# Nanobody substitutions against a Brevibacillus DUF1934 domain-containing protein

Target: MQDVLLDLHSKQRSGGQLEEVTQRYHSKAVAKPSGWFFSYHESIGDVGEVRTVLKISDAEVTILRQGSLEMKQRFQSGVSTESIYHSPFGRFRMKVHTRRMQVTKEGNRPTAVDISYQLWLNDAYVGEVDLAFQLDWR

Starting nanobody, numbered sequentially: QVQLVESGGGLVQPRGSLRLSCAASGFLGFYPYISWYRQAPGKEREMVSTIITIDDSTNYSDSVKGRFTISRDNAKNTVYLHMNSLKPEDTAVYYCNAEGLFGSPWGQGTQVTVSS

Predicted starting complex, target first:
Amino acid sequence: MQDVLLDLHSKQRSGGQLEEVTQRYHSKAVAKPSGWFFSYHESIGDVGEVRTVLKISDAEVTILRQGSLEMKQRFQSGVSTESIYHSPFGRFRMKVHTRRMQVTKEGNRPTAVDISYQLWLNDAYVGEVDLAFQLDWR
Amino acid sequence: QVQLVESGGGLVQPRGSLRLSCAASGFLGFYPYISWYRQAPGKEREMVSTIITIDDSTNYSDSVKGRFTISRDNAKNTVYLHMNSLKPEDTAVYYCNAEGLFGSPWGQGTQVTVSS
């Protein structure tokens, strides 16, 4: 396993409003035949600890959260995916339509991921999201 | 991320009423759950009530059921806690929290004191 600094910049658009969030995580990276896996911890309010895995492959990126909050988002350009979002307060069907996904590499190692997608919860349109991951290898 | 500001706290007599407000700086669409928490001196922060932003369904802790009501005004991006039949054990700092897909901001809190 290798230590990799993970910076996440999120832009969220809903109802004519734009929000931006920047977060930094200390991740452990593992290479497998299917792609790279980056594991890190998130604390989300009082709902508890969340273990998060970012999986990066040539055609697909997955974000998996497990713990007090559970969700799986799978991103593939031009593809709509569905999953269940679980929290202590209830659950929603989550639909994601990936408009664009790009993985940037140096050699065999990813250094950035850019994703643009649309989000629905229980069939209600929520808005659009841009995710920008930066991976700082040491 | 969205910023949350609580207001409406104060000193109140037992069996009295207060309305707390949680004003959000923007849309709450990416925040499926908006909750009120409270923290009394020397105790851990505890959930009081939650509203689900998609359909306005609500949940309450047993200690406040039937006395407190959570509601929302989408036009004002504001969540309310209507507190009735207040008791001395309701004395606490009340916090607003938005559970979001990209972060879970907290307000700074508003003090509620129920005199004996």
């Amino acid at each position: 396993m290798q230590d990799v600094l993970l910076d996440l910049h999120s832009k969220q658009r809903s109802g004519g409003q734009l929000e931006e969030v920047t977060q930094r995580y200390h991740s452990k990276a593992v290479a497998k035949p299917s792609g790279w896996f980056f594991s890190y911890h998130e604390s989300i309010g009082d709902v508890g600890e969340v273990r998060t895995v970012l999986k990066i492959s040539d055609a697909e990126v997955t974000i998996l959260r497990q713990g007090s909050l559970e969700m799986k988002q799978r991103f593939q350009s031009g593809v709509s995916t569905e999953s269940i979002y679980h929290s202590p307060f209830g659950r929603f069907r989550m639909k994601v339509h990936t408009r664009r996904m790009q993985v940037t590499k140096e050699g065999n190692r990813p250094t950035a991921v850019d994703i643009s997608y649309q989000l629905w919860l229980n069939d209600a349109y929520v808005g659009e999201v841009d995710l920008a991951f930066q991976l700082d290898w040491r | 991320q969205v910023q949350l500001v609580e207001s409406g706290g104060g000193l109140v007599q037992p069996r009295g009423s207060l309305r707390l407000s949680c004003a959000a700086s923007g849309f709450l669409g990416f925040y499926p759950y908006i909750s009120w928490y409270r923290q009394a001196p020397g105790k851990e922060r505890e959930m009081v009530s939650t509203i689900i932003t998609i359909d306005d369904s609500t949940n309450y802790s047993d200690s406040v059921k039937g006395r407190f009501t959570i509601s929302r005004d989408n036009a004002k991006n504001t969540v309310y806690l209507h507190m009735n039949s207040l008791k001395p054990e309701d004395t606490a700092v009340y916090y607003c929290n938005a559970e979001g897909l990209f972060g879970s901001p907290w307000g700074q809190g508003t003090q509620v004191t129920v005199s004996s």

All structures and outcomes here are computed predictions and may not reflect real binding.

## T50Q and E99H

The nanobody's Thr50 (CDR2) grazes target Phe89, and Glu99 (CDR3) rests against it. Do T50Q and E99H leave the target more firmly bound?

Result: Yes, more firmly, by prediction, and this variant becomes the template for further substitutions. His99 keeps Phe89, reaches target Leu69 and hydrogen-bonds to Tyr85, while Gln50 stays marginal. A ring may suit these neighbours better than a carboxylate, though neither substitution is isolated.

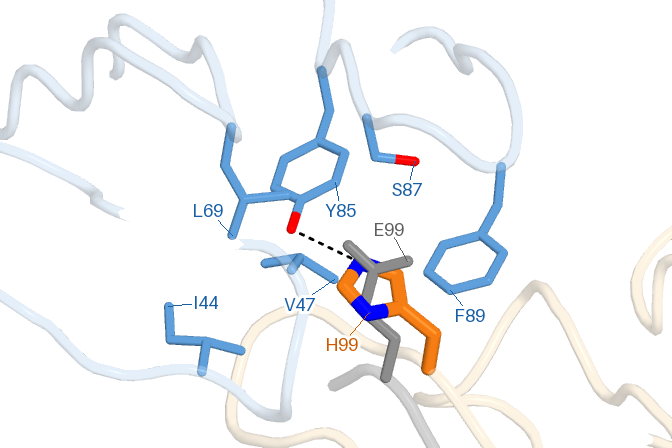
E99H near target Leu69, Tyr85 and Phe89, with the old side chain gray, the new one orange and target residues blue. In every panel, a dashed line is a polar contact in that particular model; the text counts only contacts that most of the models share.

## F30W and I54Y

Phe30 (CDR1) lies against target Gln12, Arg13, Leu119, Val126, Gly127 and Val129; Ile54 (CDR2) meets Leu121 and Asn122. Does the F30W/I54Y variant retain, exceed or fall short of the template's binding?

Result: It roughly retains the predicted binding, and the template stays. Trp30 covers the same patch plus Ser14, while Tyr54 trades Leu121 for a hydrogen bond to Asn122. The patch apparently accommodates either aromatic.

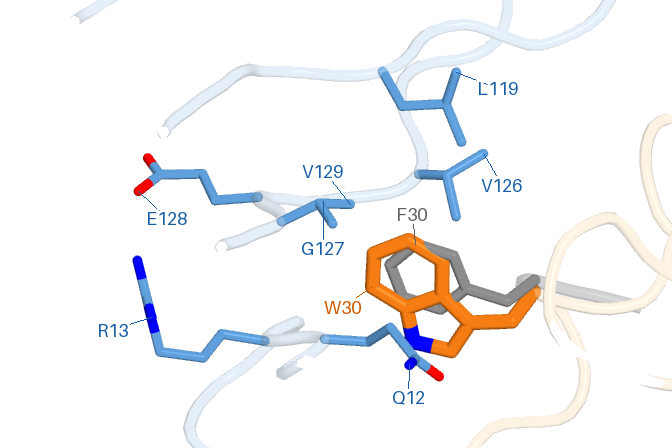
F30W near target Gln12, Arg13, Leu119 and Val129.

## P32W and G100P

Pro32 (CDR1) touches target Phe92 and Leu121, and Gly100 (CDR3) only brushes Ile44 and Tyr85. Do P32W and G100P improve binding, or are they a liability?

Result: They are a severe predicted liability and are dropped. No reliable bound arrangement emerges, so contacts offer no explanation. Tryptophan may crowd the site, or proline may distort CDR3.

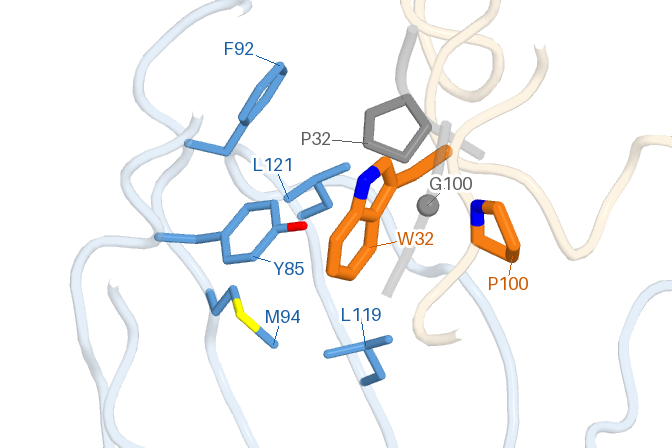
P32W and G100P near target Tyr85, Phe92 and Leu121.

## G29K

Gly29 (CDR1) makes scant contact with target Leu121 and Val126. Would G29K hold the target more firmly?

Result: No, about as firmly in the model, so the template stays. Lys29 leans on Val126, but binder Leu101 loses target Phe92, perhaps cancelling the gain.

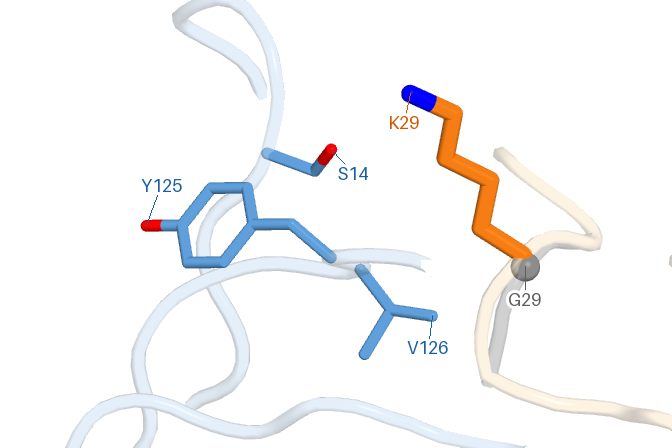
G29K near target Ser14 and Val126.

## Q50L

Gln50 hardly reaches target Phe89. Does the Q50L variant match, exceed or fall short of the template?

Result: It exceeds the template's predicted binding and replaces it. Leu50 settles against Phe89, whose ring probably prefers a hydrocarbon to a polar amide. Binder Phe102 also gains target Leu8 and a backbone hydrogen bond to Gln23.

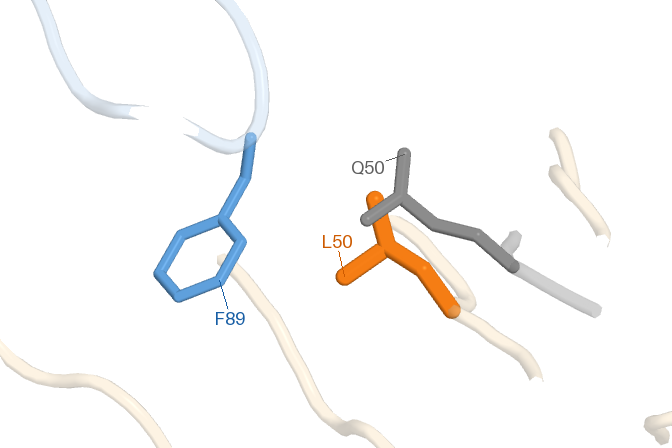
Q50L beside target Phe89.

## F30V

In this template, Phe30 spans target Gln12, Arg13, Ser14, Gln17, Leu18 and Glu19. Is F30V an improvement or a liability?

Result: It is a predicted liability and is dropped. Val30 keeps only Gln12 and Glu19. Valine seems too small for a surface that phenylalanine or tryptophan can cover.

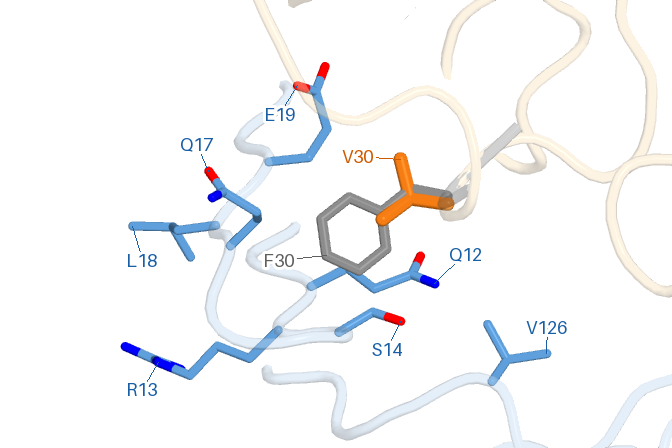
F30V near target Gln12, Arg13 and Glu19.

## G29K and P32L

Gly29 now has no consistent partner, while Pro32 touches target Phe92 and Leu121. Do G29K and P32L together give a firmer hold?

Result: Yes, the computed hold is firmer, and both enter the template. Lys29 hydrogen-bonds to target Ser14 and touches Val126; Leu32 keeps proline's partners and adds Tyr85. Since G29K alone was neutral earlier, leucine filling this hydrophobic site is the likelier cause, although the substitutions may cooperate.

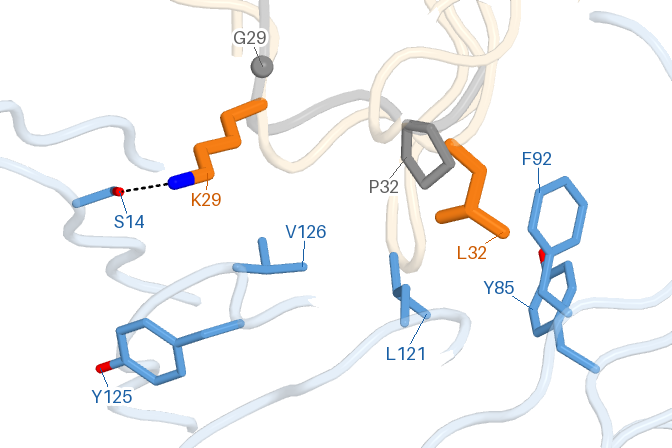
P32L and G29K near target Ser14, Tyr85, Phe92, Leu121 and Val126.

## F27I and L32Y

Phe27 (CDR1) lies along target Gln17, Leu18 and Glu19, and Leu32 sits among Tyr85, Phe92 and Leu121. Does the F27I/L32Y variant preserve, surpass or fall short of the template's binding?

Result: It falls short in the prediction and is set aside. Ile27 keeps its partners and adds a backbone hydrogen bond to Glu19, but Tyr32 retains only Phe92. A large ring may fit poorly at 32, consistent with the tryptophan variant, though neither was tried alone.

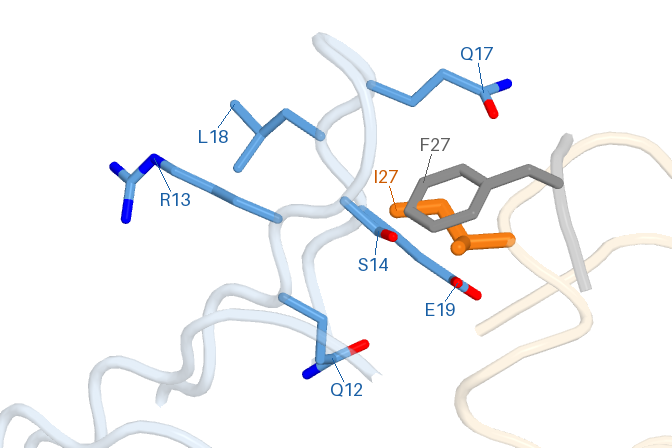
F27I near target Gln17, Leu18 and Glu19.

## F27M and Y33I

Phe27 covers target Gln17 through Glu19, while Tyr33 (CDR1) hydrogen-bonds to Asp46 and touches Phe89 and Phe92. Do F27M and Y33I help binding or hinder it?

Result: They hinder predicted binding, so the template stands. Met27 loses Glu19, and Ile33 keeps both phenylalanines but cannot hydrogen-bond to Asp46. Either loss could matter, despite a new salt bridge from binder Arg45 to that aspartate.

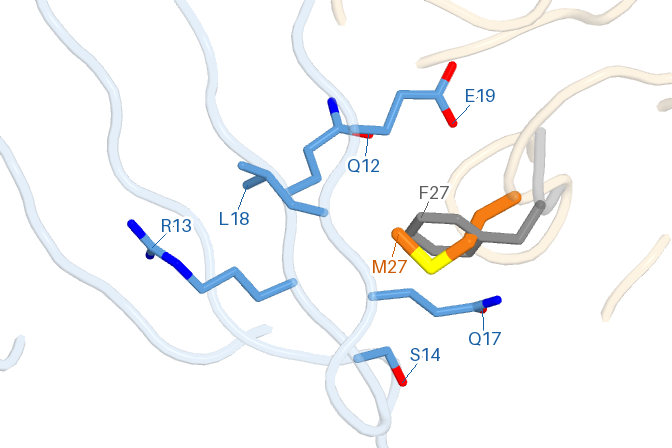
F27M near target Gln17, Leu18 and Glu19.

## H99Y and L101I

His99 hydrogen-bonds to target Asp46 and Tyr85 and touches Leu69. Leu101 (CDR3) meets Tyr85 and Met94, with its backbone bonded to Arg65. Is the target held more firmly after H99Y and L101I?

Result: No, far less firmly by prediction, and both are discarded. Ile101 preserves leucine's contacts and adds Leu121, whereas Tyr99 shifts to Ile44, Val47 and Ser87. Losing histidine's hydrogen bonds is the more plausible cause, though it is not isolated.

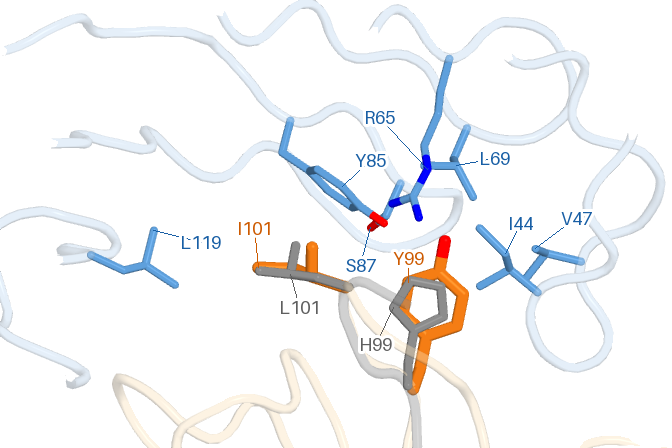
H99Y and L101I near target Ile44, Val47, Arg65 and Tyr85.

## F30N and S104T

Phe30 is back on the target patch that includes Gln12, Leu119 and Val129, and Ser104 (CDR3) touches Ile44. Does the F30N/S104T variant retain, exceed or fall short of the template's binding?

Result: It falls far short of the predicted binding and is dropped. Thr104 keeps Ile44 and hydrogen-bonds to the Gly45 backbone. Asn30 bonds to Ser14 and touches Gln12 and Glu19, but leaves the hydrophobic residues. As with valine, lost coverage probably contributes.

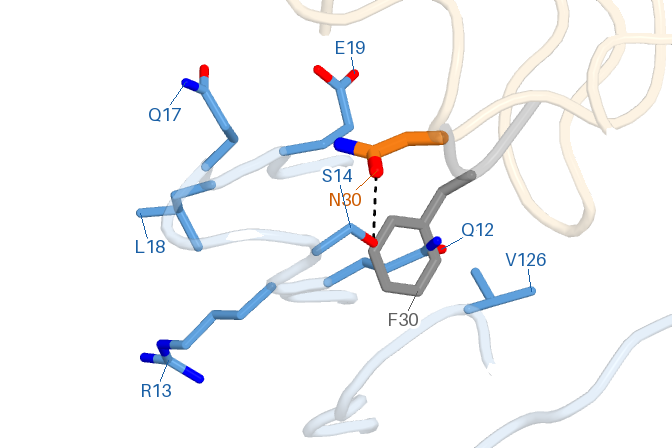
F30N near target Gln12, Ser14 and Glu19.

## Y33V

Tyr33 links target Asp46 with Phe89 and Phe92. Is Y33V on its own an asset or a liability?

Result: It is a liability in the model, so tyrosine stays. Val33 touches only Phe89, apparently lacking both the reach for Phe92 and a hydrogen-bond donor for Asp46.

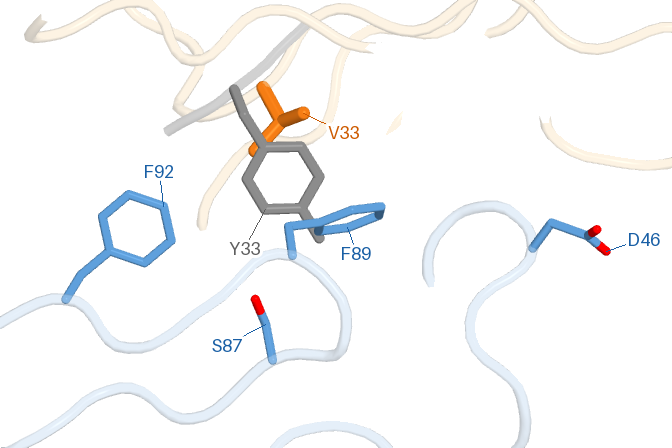
Y33V near target Asp46, Phe89 and Phe92.

## H99I and F102Y

His99 bonds to target Asp46 and Tyr85. Phe102 (CDR3) rests on Leu8, Ser10 and Leu131, with its backbone bonded to Gln23. Do H99I and F102Y tighten the hold?

Result: No, the predicted hold loosens, and neither is kept. Tyr102 preserves those contacts and adds hydrogen bonds to Gln73 and Tyr117, but Ile99 touches only Ile44. Suspicion again falls on removing histidine, without proof.

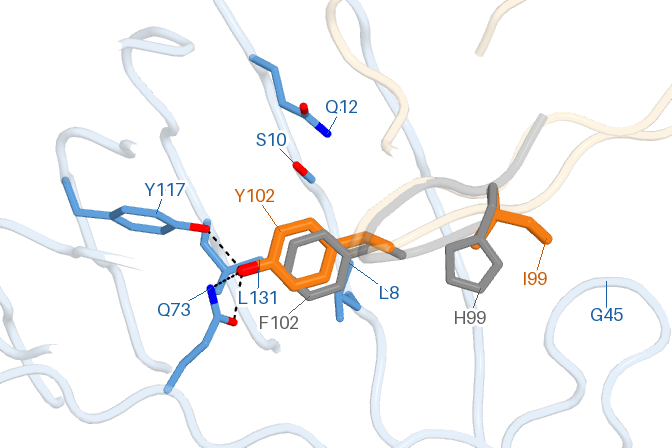
F102Y and H99I near target Leu8, Gln73, Tyr117 and Leu131.

## N97G

Asn97, at the base of CDR3, only skims target Gly45 and Asp46. Does the N97G variant equal, exceed or fall short of the template?

Result: Its computed binding falls short, so asparagine remains. Gly97 has no lasting target contact, and distant binder Phe27 loses target Leu18 and Glu19. So small a local change explains little; asparagine may support the loop's shape.

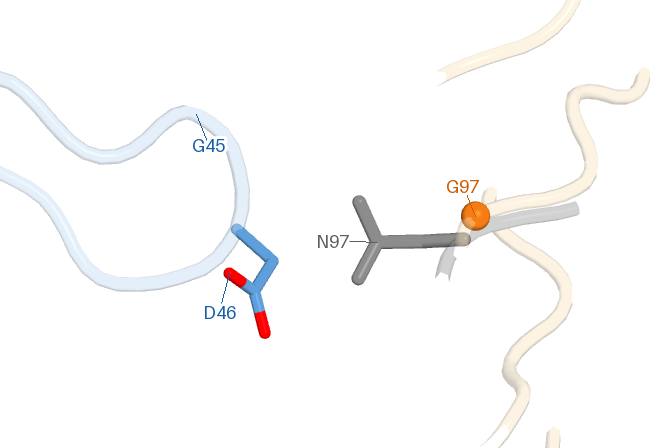
N97G near target Gly45 and Asp46.

## Y33R

Tyr33 offers its hydroxyl to target Asp46 and its ring to Phe89 and Phe92. Does Y33R improve binding, or is it a liability?

Result: It is a predicted liability and is not kept. Arg33 forms a salt bridge with Asp46 and retains Phe89 but loses Phe92, while binder Met47 and Leu50 leave Phe89. Charge pairing seemingly cannot replace tyrosine's combination of ring and hydroxyl.

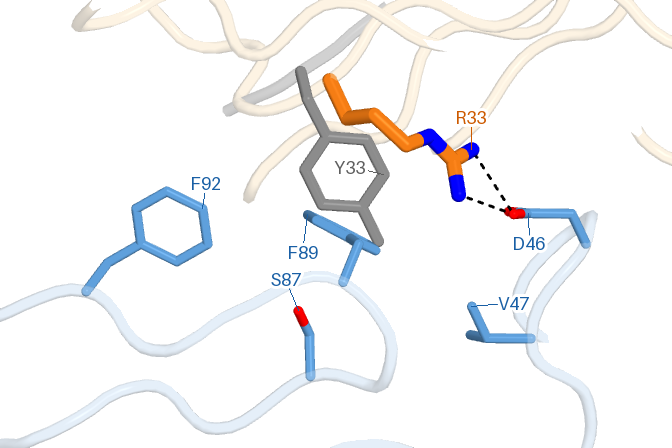
Y33R near target Asp46, Phe89 and Phe92.

## N97K

Asn97 sits just within reach of target Gly45 and Asp46. Does N97K leave the target more firmly bound?

Result: No, less firmly by prediction, and the template stands. Lys97 hydrogen-bonds to the backbone of both residues, yet binder Phe27 again loses target Leu18 and Glu19, and Lys29 loses its bond to Ser14. Both substitutions at 97 may disturb how the nanobody sits.

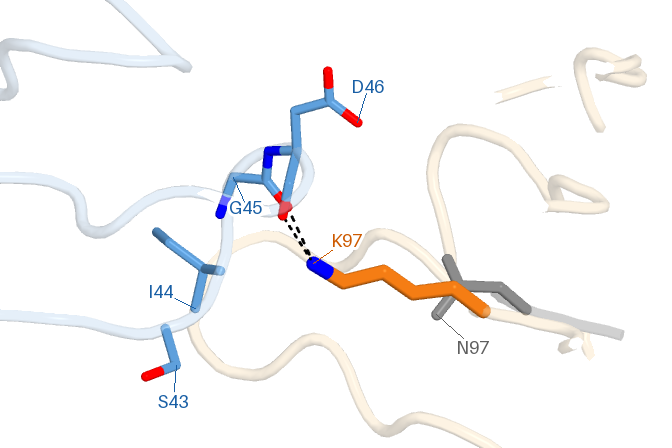
N97K near target Gly45 and Asp46.

## The best design

The last template carries G29K, P32L, T50L (by way of glutamine) and E99H. It is predicted to bind far better than the starting nanobody, with a confidently modelled interface.

Final sequence: QVQLVESGGGLVQPRGSLRLSCAASGFLKFYLYISWYRQAPGKEREMVSLIITIDDSTNYSDSVKGRFTISRDNAKNTVYLHMNSLKPEDTAVYYCNAHGLFGSPWGQGTQVTVSS

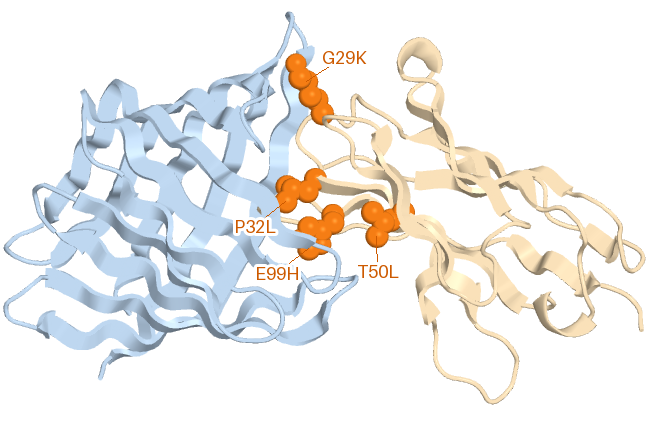
The final complex, with the target pale blue, the nanobody pale orange and side chains that differ from the start as orange spheres.

## What this target wants

The predictions favor hydrophobic coverage combined with well-placed hydrogen bonds. In CDR1, they favor a large aromatic at 30 over target Gln12, Leu119 and Val129, and leucine at 32 among Tyr85, Phe92 and Leu121, accompanied by binder Lys29. Tyrosine at 33 serves target Asp46, Phe89 and Phe92 at once. In CDR2, leucine at 50 suits Phe89.

In CDR3, they favor histidine at 99, bonded to target Asp46 and Tyr85, and asparagine at 97. Binder Leu101 and Phe102 add hydrophobic contact and backbone hydrogen bonds, while Phe27 covers target Gln17 through Glu19.

The clearest things to avoid are a small side chain at 30, valine or arginine at 33, and glycine or lysine at 97. Large rings at 32, proline at 100 and replacing His99 are also suspect, though only from paired substitutions. A new hydrogen bond or salt bridge does not ensure better predicted binding when established contacts are lost.